The target is the copper-binding protein CusF from Alphaproteobacteria, or possibly one domain of it, and the binder is a nanobody of 125 residues. All structures and binding effects here are computed and would need experimental confirmation.

Target sequence: MKGMSGMAGMDKKAPAAKTGQGVGVITAIDAKANKLTIQHGPIPAVGWPAMTVAFKANPPTLLRGLRVGQRIGFDVKTQGMAAEVTAVRPQ

Starting nanobody: QVQLVESGGGSVQAGGSLRLSCAASGYTVSNGSNGWFRQAPGKEREGVAALFPGYGYTYYADSVKGRFTVSLDNAKNTVYLQMNSLKPEDTALYYCAAIDPKGIVNFNEESFDYWGQGTQVTVSA

Predicted starting complex, target first:
Amino acid sequence: MKGMSGMAGMDKKAPAAKTGQGVGVITAIDAKANKLTIQHGPIPAVGWPAMTVAFKANPPTLLRGLRVGQRIGFDVKTQGMAAEVTAVRPQ
Amino acid sequence: QVQLVESGGGSVQAGGSLRLSCAASGYTVSNGSNGWFRQAPGKEREGVAALFPGYGYTYYADSVKGRFTVSLDNAKNTVYLQMNSLKPEDTALYYCAAIDPKGIVNFNEESFDYWGQGTQVTVSA
């Protein structure tokens, strides 16, 4: 069974997804690596203080048209430890 | 030049405790994102706990909250994972991982550039 997807896994839960909205300033963009770095204010819905975070974007096309220094509103989705930006809006 | 060396793994009975250590060289633990990950046989590796000292923020997976505590010792440049009330489900290979960006948090496993070799934790019923 060890080469097959898991047994007791029917009782295993995927980590709960959480969503939140933040505002911040883009401090770096690496489109090749699908990375968007944002210095953002607190996002209480996901339990975050103000931080500078490097995110993946989902979809990666969200990075088009963004620029370093731009102030944005954005949506974040967490799953377990992982976090992604799922929407971006100019502020 | 960055090296992360885990220690403190072993076998314990359910309800027991272990303390894992991750000694870092070539990297200052207080400046970056420090994570503990684990992988059980046949399962994907998962983030267990992470410490972001510049922001006073600590992440714990729901499955370990209240039982595990991540901490650091700046003088020894070492990150710890205290594991209490261990369960057979905690059996896994535990990895220390790090990113050394200048105060930038990263939550995504694929962005951790430095990894230890892993230390086995086995919890018997």

Residues are numbered sequentially along each chain, not by an antibody scheme.

The starting design sits against strands and loops of CusF. In the nanobody's CDR2, Y57 covers target W48, P49 and M51, while Y55 lies against target M51 and hydrogen-bonds to the backbone of target T52. In CDR3, V105 pairs backbone to backbone with target T52 and A54, F107 nestles among target W48, M51, V53 and M81 to A83, and E110 forms a salt bridge with target K56. The nanobody's F37, Y59 and F112 also gather around target M81.

Each trial is compared with the incumbent, the best design up to that point.

## Trial 1: D100N and S111D

Does the variant with D100N and S111D lose affinity for the target? Prediction: No, it gains affinity.

Both changes are in CDR3. Position 100 has no lasting contact with CusF as either residue. Serine at 111 has none either, but aspartate forms a salt bridge with target K35, and the binder's N108 now touches target A82. The charge pair is a plausible source of the gain, though the changes are not tested separately. Both are carried forward.

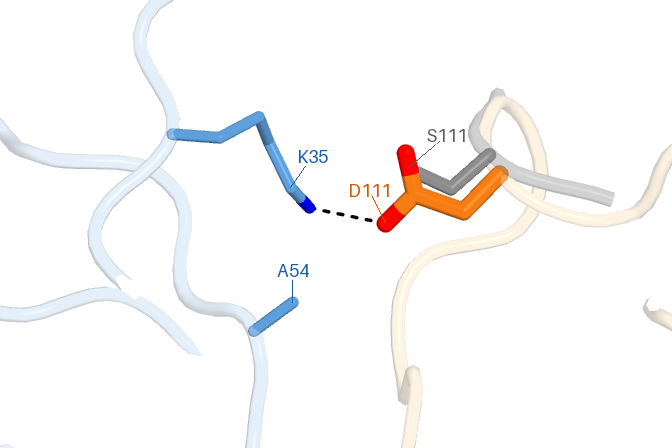
S111D is shown with target K35 and A54, with the old side chain gray, the new one orange and the target's residues blue. In every panel, a dashed line is a polar contact in that particular model; the discussion ignores those that don't recur across predictions.

## Trial 2: A50L

What is the verdict on A50L? Prediction: Detrimental.

This CDR2 position touches target M81 as either alanine or leucine. With leucine, the binder's F107 and N108 lose touch with target A82, and N108 loses a hydrogen bond to the backbone of target A83. The larger side chain may crowd an already occupied space and displace CDR3. Alanine stays.

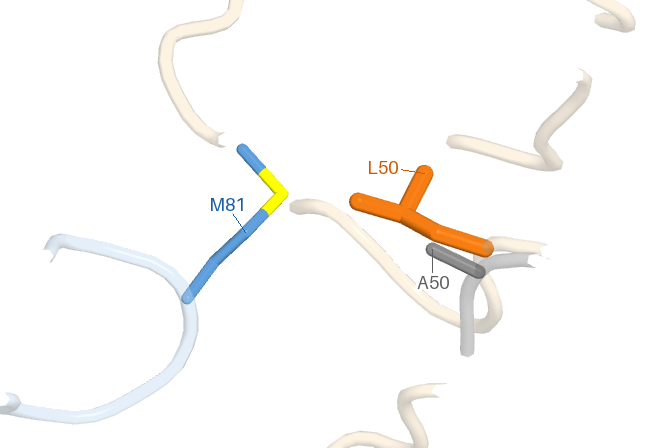
A50L is shown with target M81.

## Trial 3: I99V

Is I99V positive, negative or null for affinity? Prediction: Positive, most likely.

Neither residue at this CDR3 position makes steady contact with the target. Elsewhere, the binder's D111 settles against target K35, while F107 loses contact with target A82. Removing a methyl group may let the loop sit differently, but the contacts do not clearly explain the gain. V99 joins the incumbent.

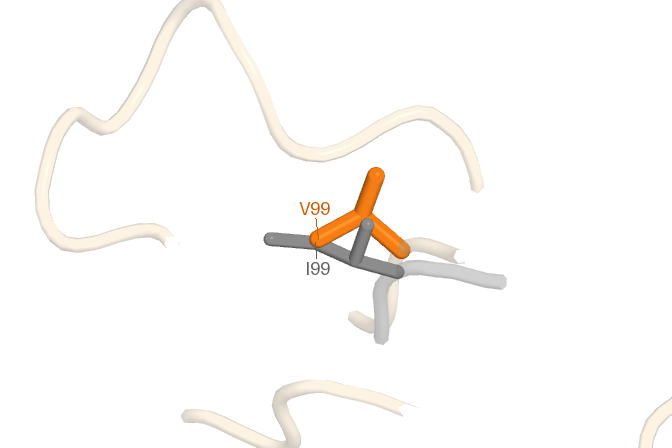
I99V is shown, with no target residue near enough to draw.

## Trial 4: I104T and N108Y

Does the variant with I104T and N108Y lose affinity? Prediction: Yes, affinity is lost.

In CDR3, I104 rests on target T37 and A54, whereas the smaller, more polar threonine touches V53 and A54. Tyrosine at 108 keeps the hydrogen bond to the backbone of target A83 and adds packing against target K56, A82 and A83. However, the binder's A50, F107 and D111 lose their packing with target M81, M51 and K35, respectively. The new contacts may come at the expense of a better overall fit. Either change could be responsible, and neither is kept.

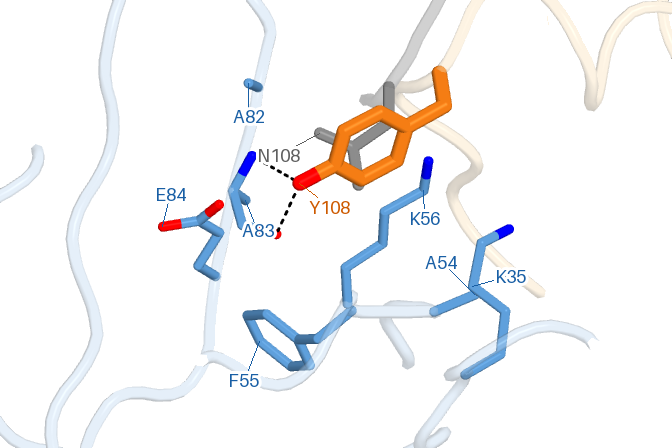
N108Y is shown with nearby target residues, including K56, A82 and A83.

## Trial 5: Y57F and K102N

What is the verdict on Y57F with K102N? Prediction: Detrimental.

Phenylalanine at CDR2 position 57 still covers target W48, P49 and M51, but without a hydroxyl it gives up the hydrogen bond to W48. CDR3 position 102 has no steady target contact before or after, and the binder's D111 packs less closely against target K35. The cost could come from the missing hydroxyl or from an indirect effect on CDR3. The incumbent stands.

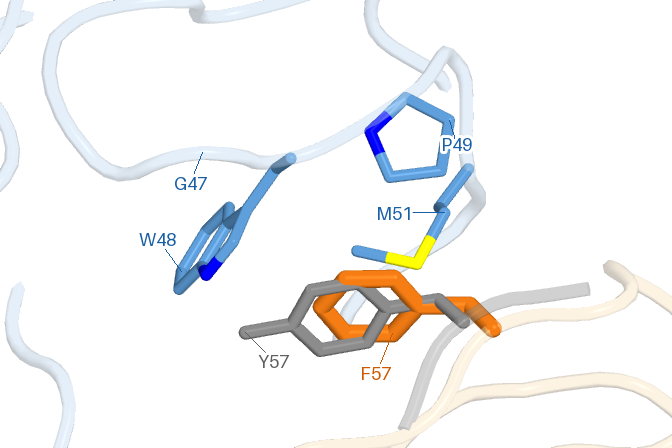
Y57F is shown with target G47, W48, P49 and M51.

## Trial 6: G103S and D111S

Are G103S and D111S together positive, negative or null for affinity? Prediction: Null, most likely.

CDR3 position 103 only grazes target T52 as either residue. Serine at 111 gives up the salt bridge and hardly reaches target K35. The binder's Y55 gains packing and a hydrogen bond with target T52, and E110 packs against target K56. Meanwhile, the binder's A50 and I104 lose touch with target M81 and T37, and Y57 loses its hydrogen bond to target W48. Gains and losses may cancel, so the K35 salt bridge appears dispensable in this setting. Neither change is kept.

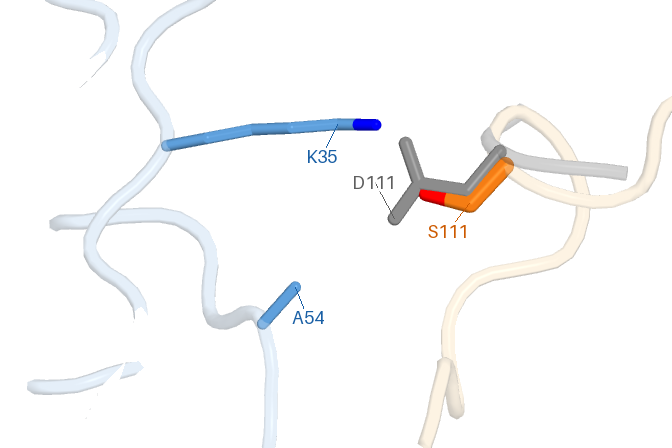
D111S is shown with target K35 and A54.

## Trial 7: N31D

Does the N31D variant lose affinity? Prediction: No, affinity is about the same.

This CDR1 position makes no lasting contact with CusF as asparagine or aspartate. The added negative charge has no partner on the target, which probably explains why it matters so little. N31 stays.

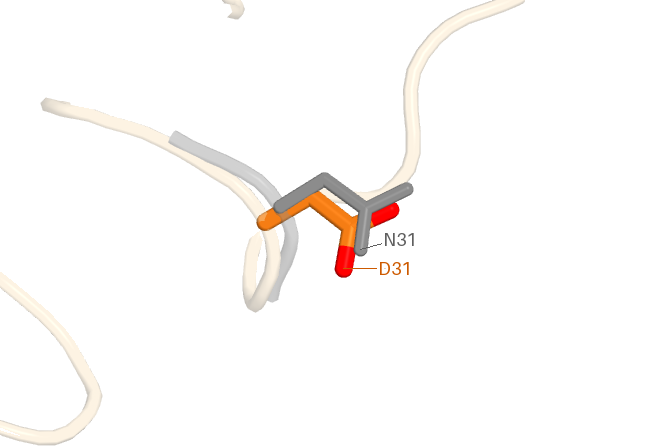
N31D is shown, with no target residue within drawing range.

## Trial 8: Y57F and G103E

What is the verdict on Y57F with G103E? Prediction: Beneficial.

As in trial 5, F57 in CDR2 keeps the packing against target W48, P49 and M51 and drops the hydrogen bond. Glutamate at CDR3 position 103 only brushes target T52, as glycine does, and the binder's I104 loses contact with target T37. Nothing in these contacts explains the gain. Since Y57F appears in both a losing and a winning pair, the accompanying change seems to matter, perhaps through the shape or charge of CDR3. Both changes enter the incumbent.

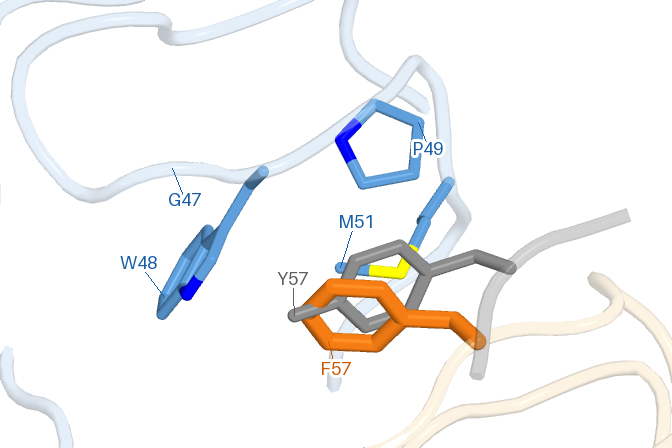
Y57F is shown beside target G47, W48, P49 and M51.

## Trial 9: F112L

Is F112L positive, negative or null for affinity? Prediction: Negative, most likely.

F112 in CDR3 lies against target M81, and leucine fails to hold that contact. Aromatic rings pack well against methionine's sulfur-containing side chain, and leucine, though hydrophobic, probably lacks the reach and flat face needed here. F112 stays.

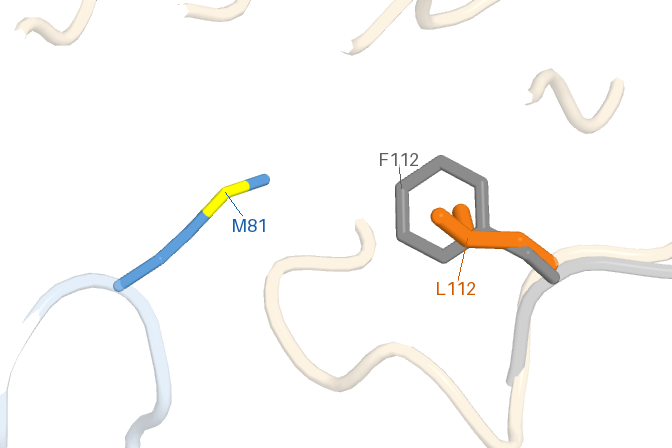
F112L is shown with target M81.

## Trial 10: F107S

Does the F107S variant lose affinity? Prediction: Yes, a great deal is lost.

The ring of F107 in CDR3 touches target W48, M51, V53, M81 and A83. Serine keeps only the contact with M81 and adds a hydrogen bond to its backbone, while the binder's N108 picks up target A82. These additions apparently cannot make up for emptying a hydrophobic site. Because this is a lone change, it marks F107 as a predicted anchor, and phenylalanine is retained.

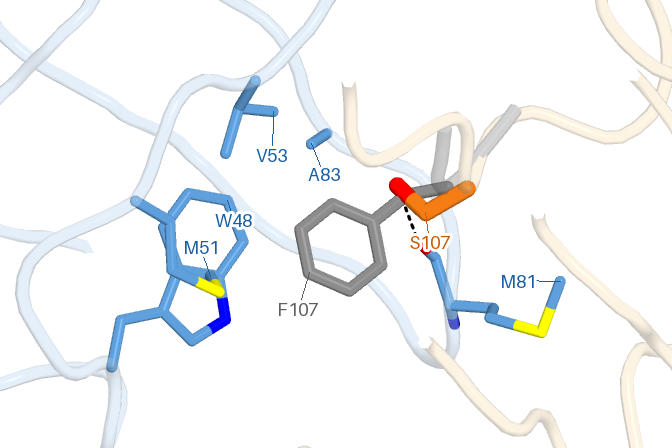
F107S is shown with target W48, M51, V53, M81 and A83.

## Trial 11: I104N

What is the verdict on I104N? Prediction: Strongly detrimental.

In the incumbent, this CDR3 isoleucine rests on target A54. Asparagine lies against target T37 and T52 instead, and the binder's neighboring V105 loses contact with target M51. A polar amide is a poor match for alanine's methyl group, and the shift may unsettle the stretch of CDR3 that pairs with the target strand. A preference for a nonpolar residue here also fits trial 4, where threonine is part of a losing pair. I104 stays.

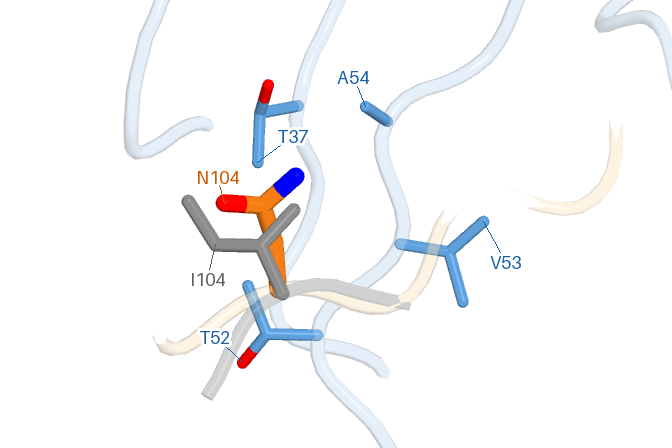
I104N is shown with target T37, T52, V53 and A54.

## Trial 12: F57T and N108K

Are F57T and N108K together positive, negative or null for affinity? Prediction: Strongly negative, most likely.

In the incumbent, F57 in CDR2 covers target W48, P49 and M51, and N108 in CDR3 hydrogen-bonds to the backbone of target A83. The variant cannot be placed reliably on CusF, so its contacts are unknown. Threonine removes a broad ring, and lysine could bring a positive charge near target K56, but both explanations are inferences from the incumbent's structure. Both changes are discarded.

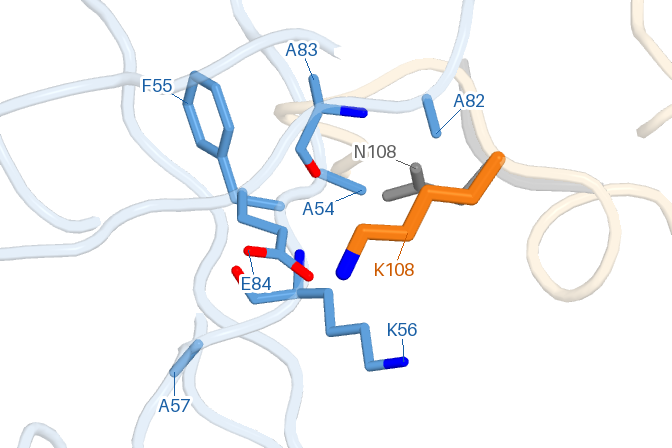
N108K is shown with the variant laid onto the earlier design's pose, near target residues including K56, A82 and A83.

## Trial 13: Y59D and E103R

Does the variant with Y59D and E103R lose affinity? Prediction: Yes, and the loss is large.

Y59 in CDR2 lies across target G80 and M81 and hydrogen-bonds to the M81 backbone. Aspartate retains only some packing with M81, and the binder's F37, A50 and F107 all lose contact with that methionine. Arginine at CDR3 position 103 remains at the fringe of target T52, while the binder's K43 comes close to the like-charged target K13. Disruption around M81 is a likely cause, though the charge reversal at 103 may contribute. Neither change is kept.

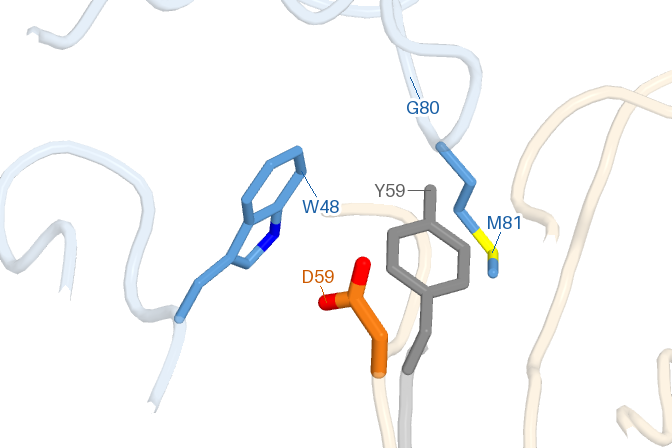
Y59D is shown with target W48, G80 and M81.

## Trial 14: F57Y and F112Y

What is the verdict on F57Y with F112Y? Prediction: Neutral.

Each change adds a hydroxyl to an existing ring. Y57 in CDR2 still covers target W48, P49 and M51, without regaining the earlier hydrogen bond, and Y112 in CDR3 still touches target M81. The preserved packing suggests that the rings matter more than the hydroxyls. The incumbent keeps both phenylalanines.

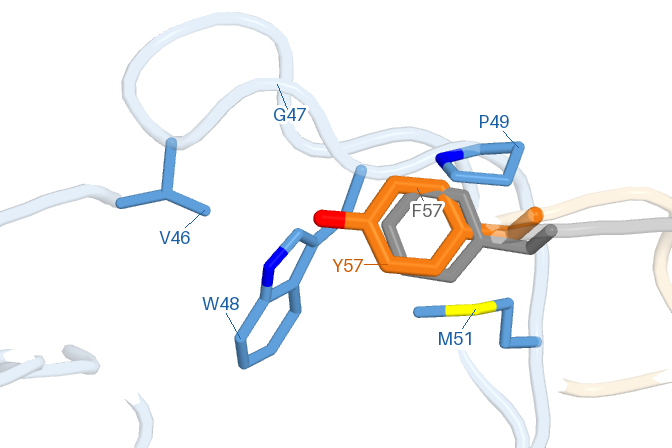
F57Y is shown with nearby target residues, including W48, P49 and M51.

## Trial 15: F57P

Is F57P positive, negative or null for affinity? Prediction: Strongly negative, most likely.

Proline at this CDR2 position holds none of the contacts with target W48, P49 and M51, and the nanobody shifts on the target. Proline both removes the aromatic surface and restricts the backbone, so either effect could contribute. Along with trials 12 and 14, this suggests that the position needs an aromatic ring. F57 stays.

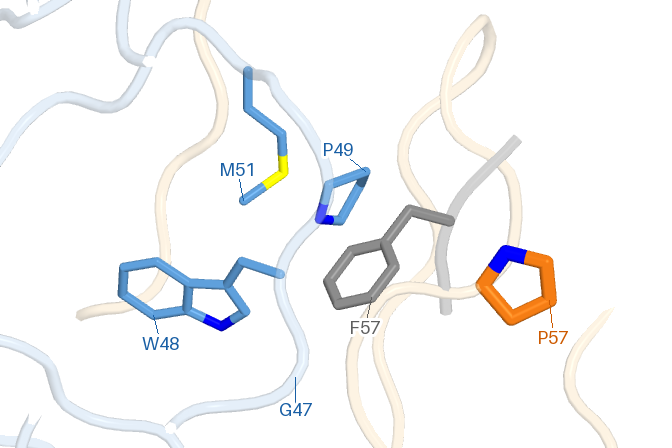
F57P is shown with target G47, W48, P49 and M51.

## Trial 16: N106Y

Does the N106Y variant lose affinity? Prediction: No, affinity is roughly preserved.

N106 in CDR3 scarcely reaches target A54, whereas tyrosine packs against it. The nanobody shifts, with its N108 gaining contact with target A82 and its A50 losing contact with target M81. The added packing seems to be traded for contact elsewhere, and the change is not kept.

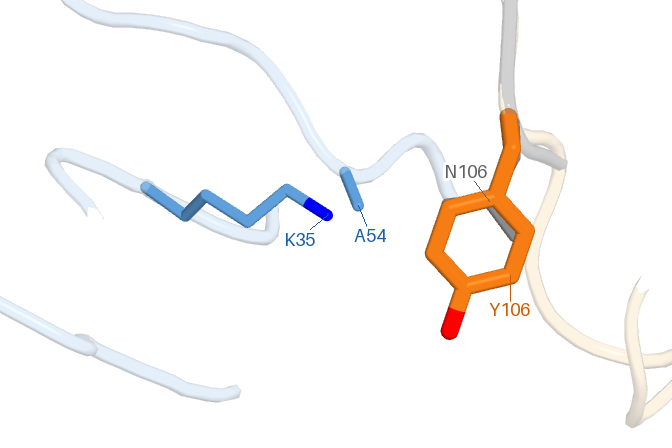
N106Y is shown with target K35 and A54.

## What CusF wants from a binder

The best design overall is the incumbent from trial 8, carrying Y57F, I99V, D100N, G103E and S111D. It is predicted to bind far better than the starting design, and its interface is modelled with confidence.

Final sequence: QVQLVESGGGSVQAGGSLRLSCAASGYTVSNGSNGWFRQAPGKEREGVAALFPGYGFTYYADSVKGRFTVSLDNAKNTVYLQMNSLKPEDTALYYCAAVNPKEIVNFNEEDFDYWGQGTQVTVSA

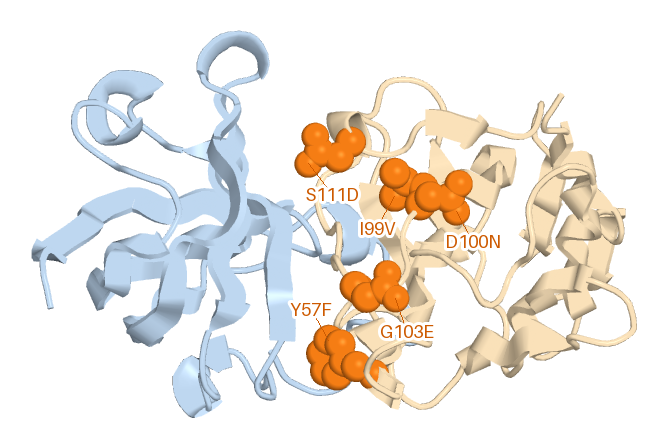
The final complex is shown with the target pale blue, the binder pale orange and the side chains that differ from the start as orange spheres.

The predictions favor aromatic cover for the target's hydrophobic surface. Binder position 107 needs a large nonpolar side chain such as phenylalanine among target W48, M51, V53 and M81. Phenylalanine or tyrosine suits position 57, over target W48, P49 and M51, and position 112, beside target M81. Around that methionine, the predictions also favor a small alanine at binder position 50 and, on the evidence of a paired change, tyrosine at 59.

Along the target strand from T52 to A54, the favored binder has a nonpolar isoleucine at 104 beside the backbone pairing of V105, which itself is never varied. At the edges, binder D62, E110 and D111 form salt bridges with target K18, K56 and K35, although the last can be lost in a paired change at little predicted cost. Small changes away from the target, such as I99V, can also help.

The predictions argue against replacing the aromatic rings with small or polar residues or proline, against a polar side chain at 104, and against leucine at 50 or 112. An added contact is no guarantee of better predicted binding, especially when it disturbs the packing around target M51 and M81.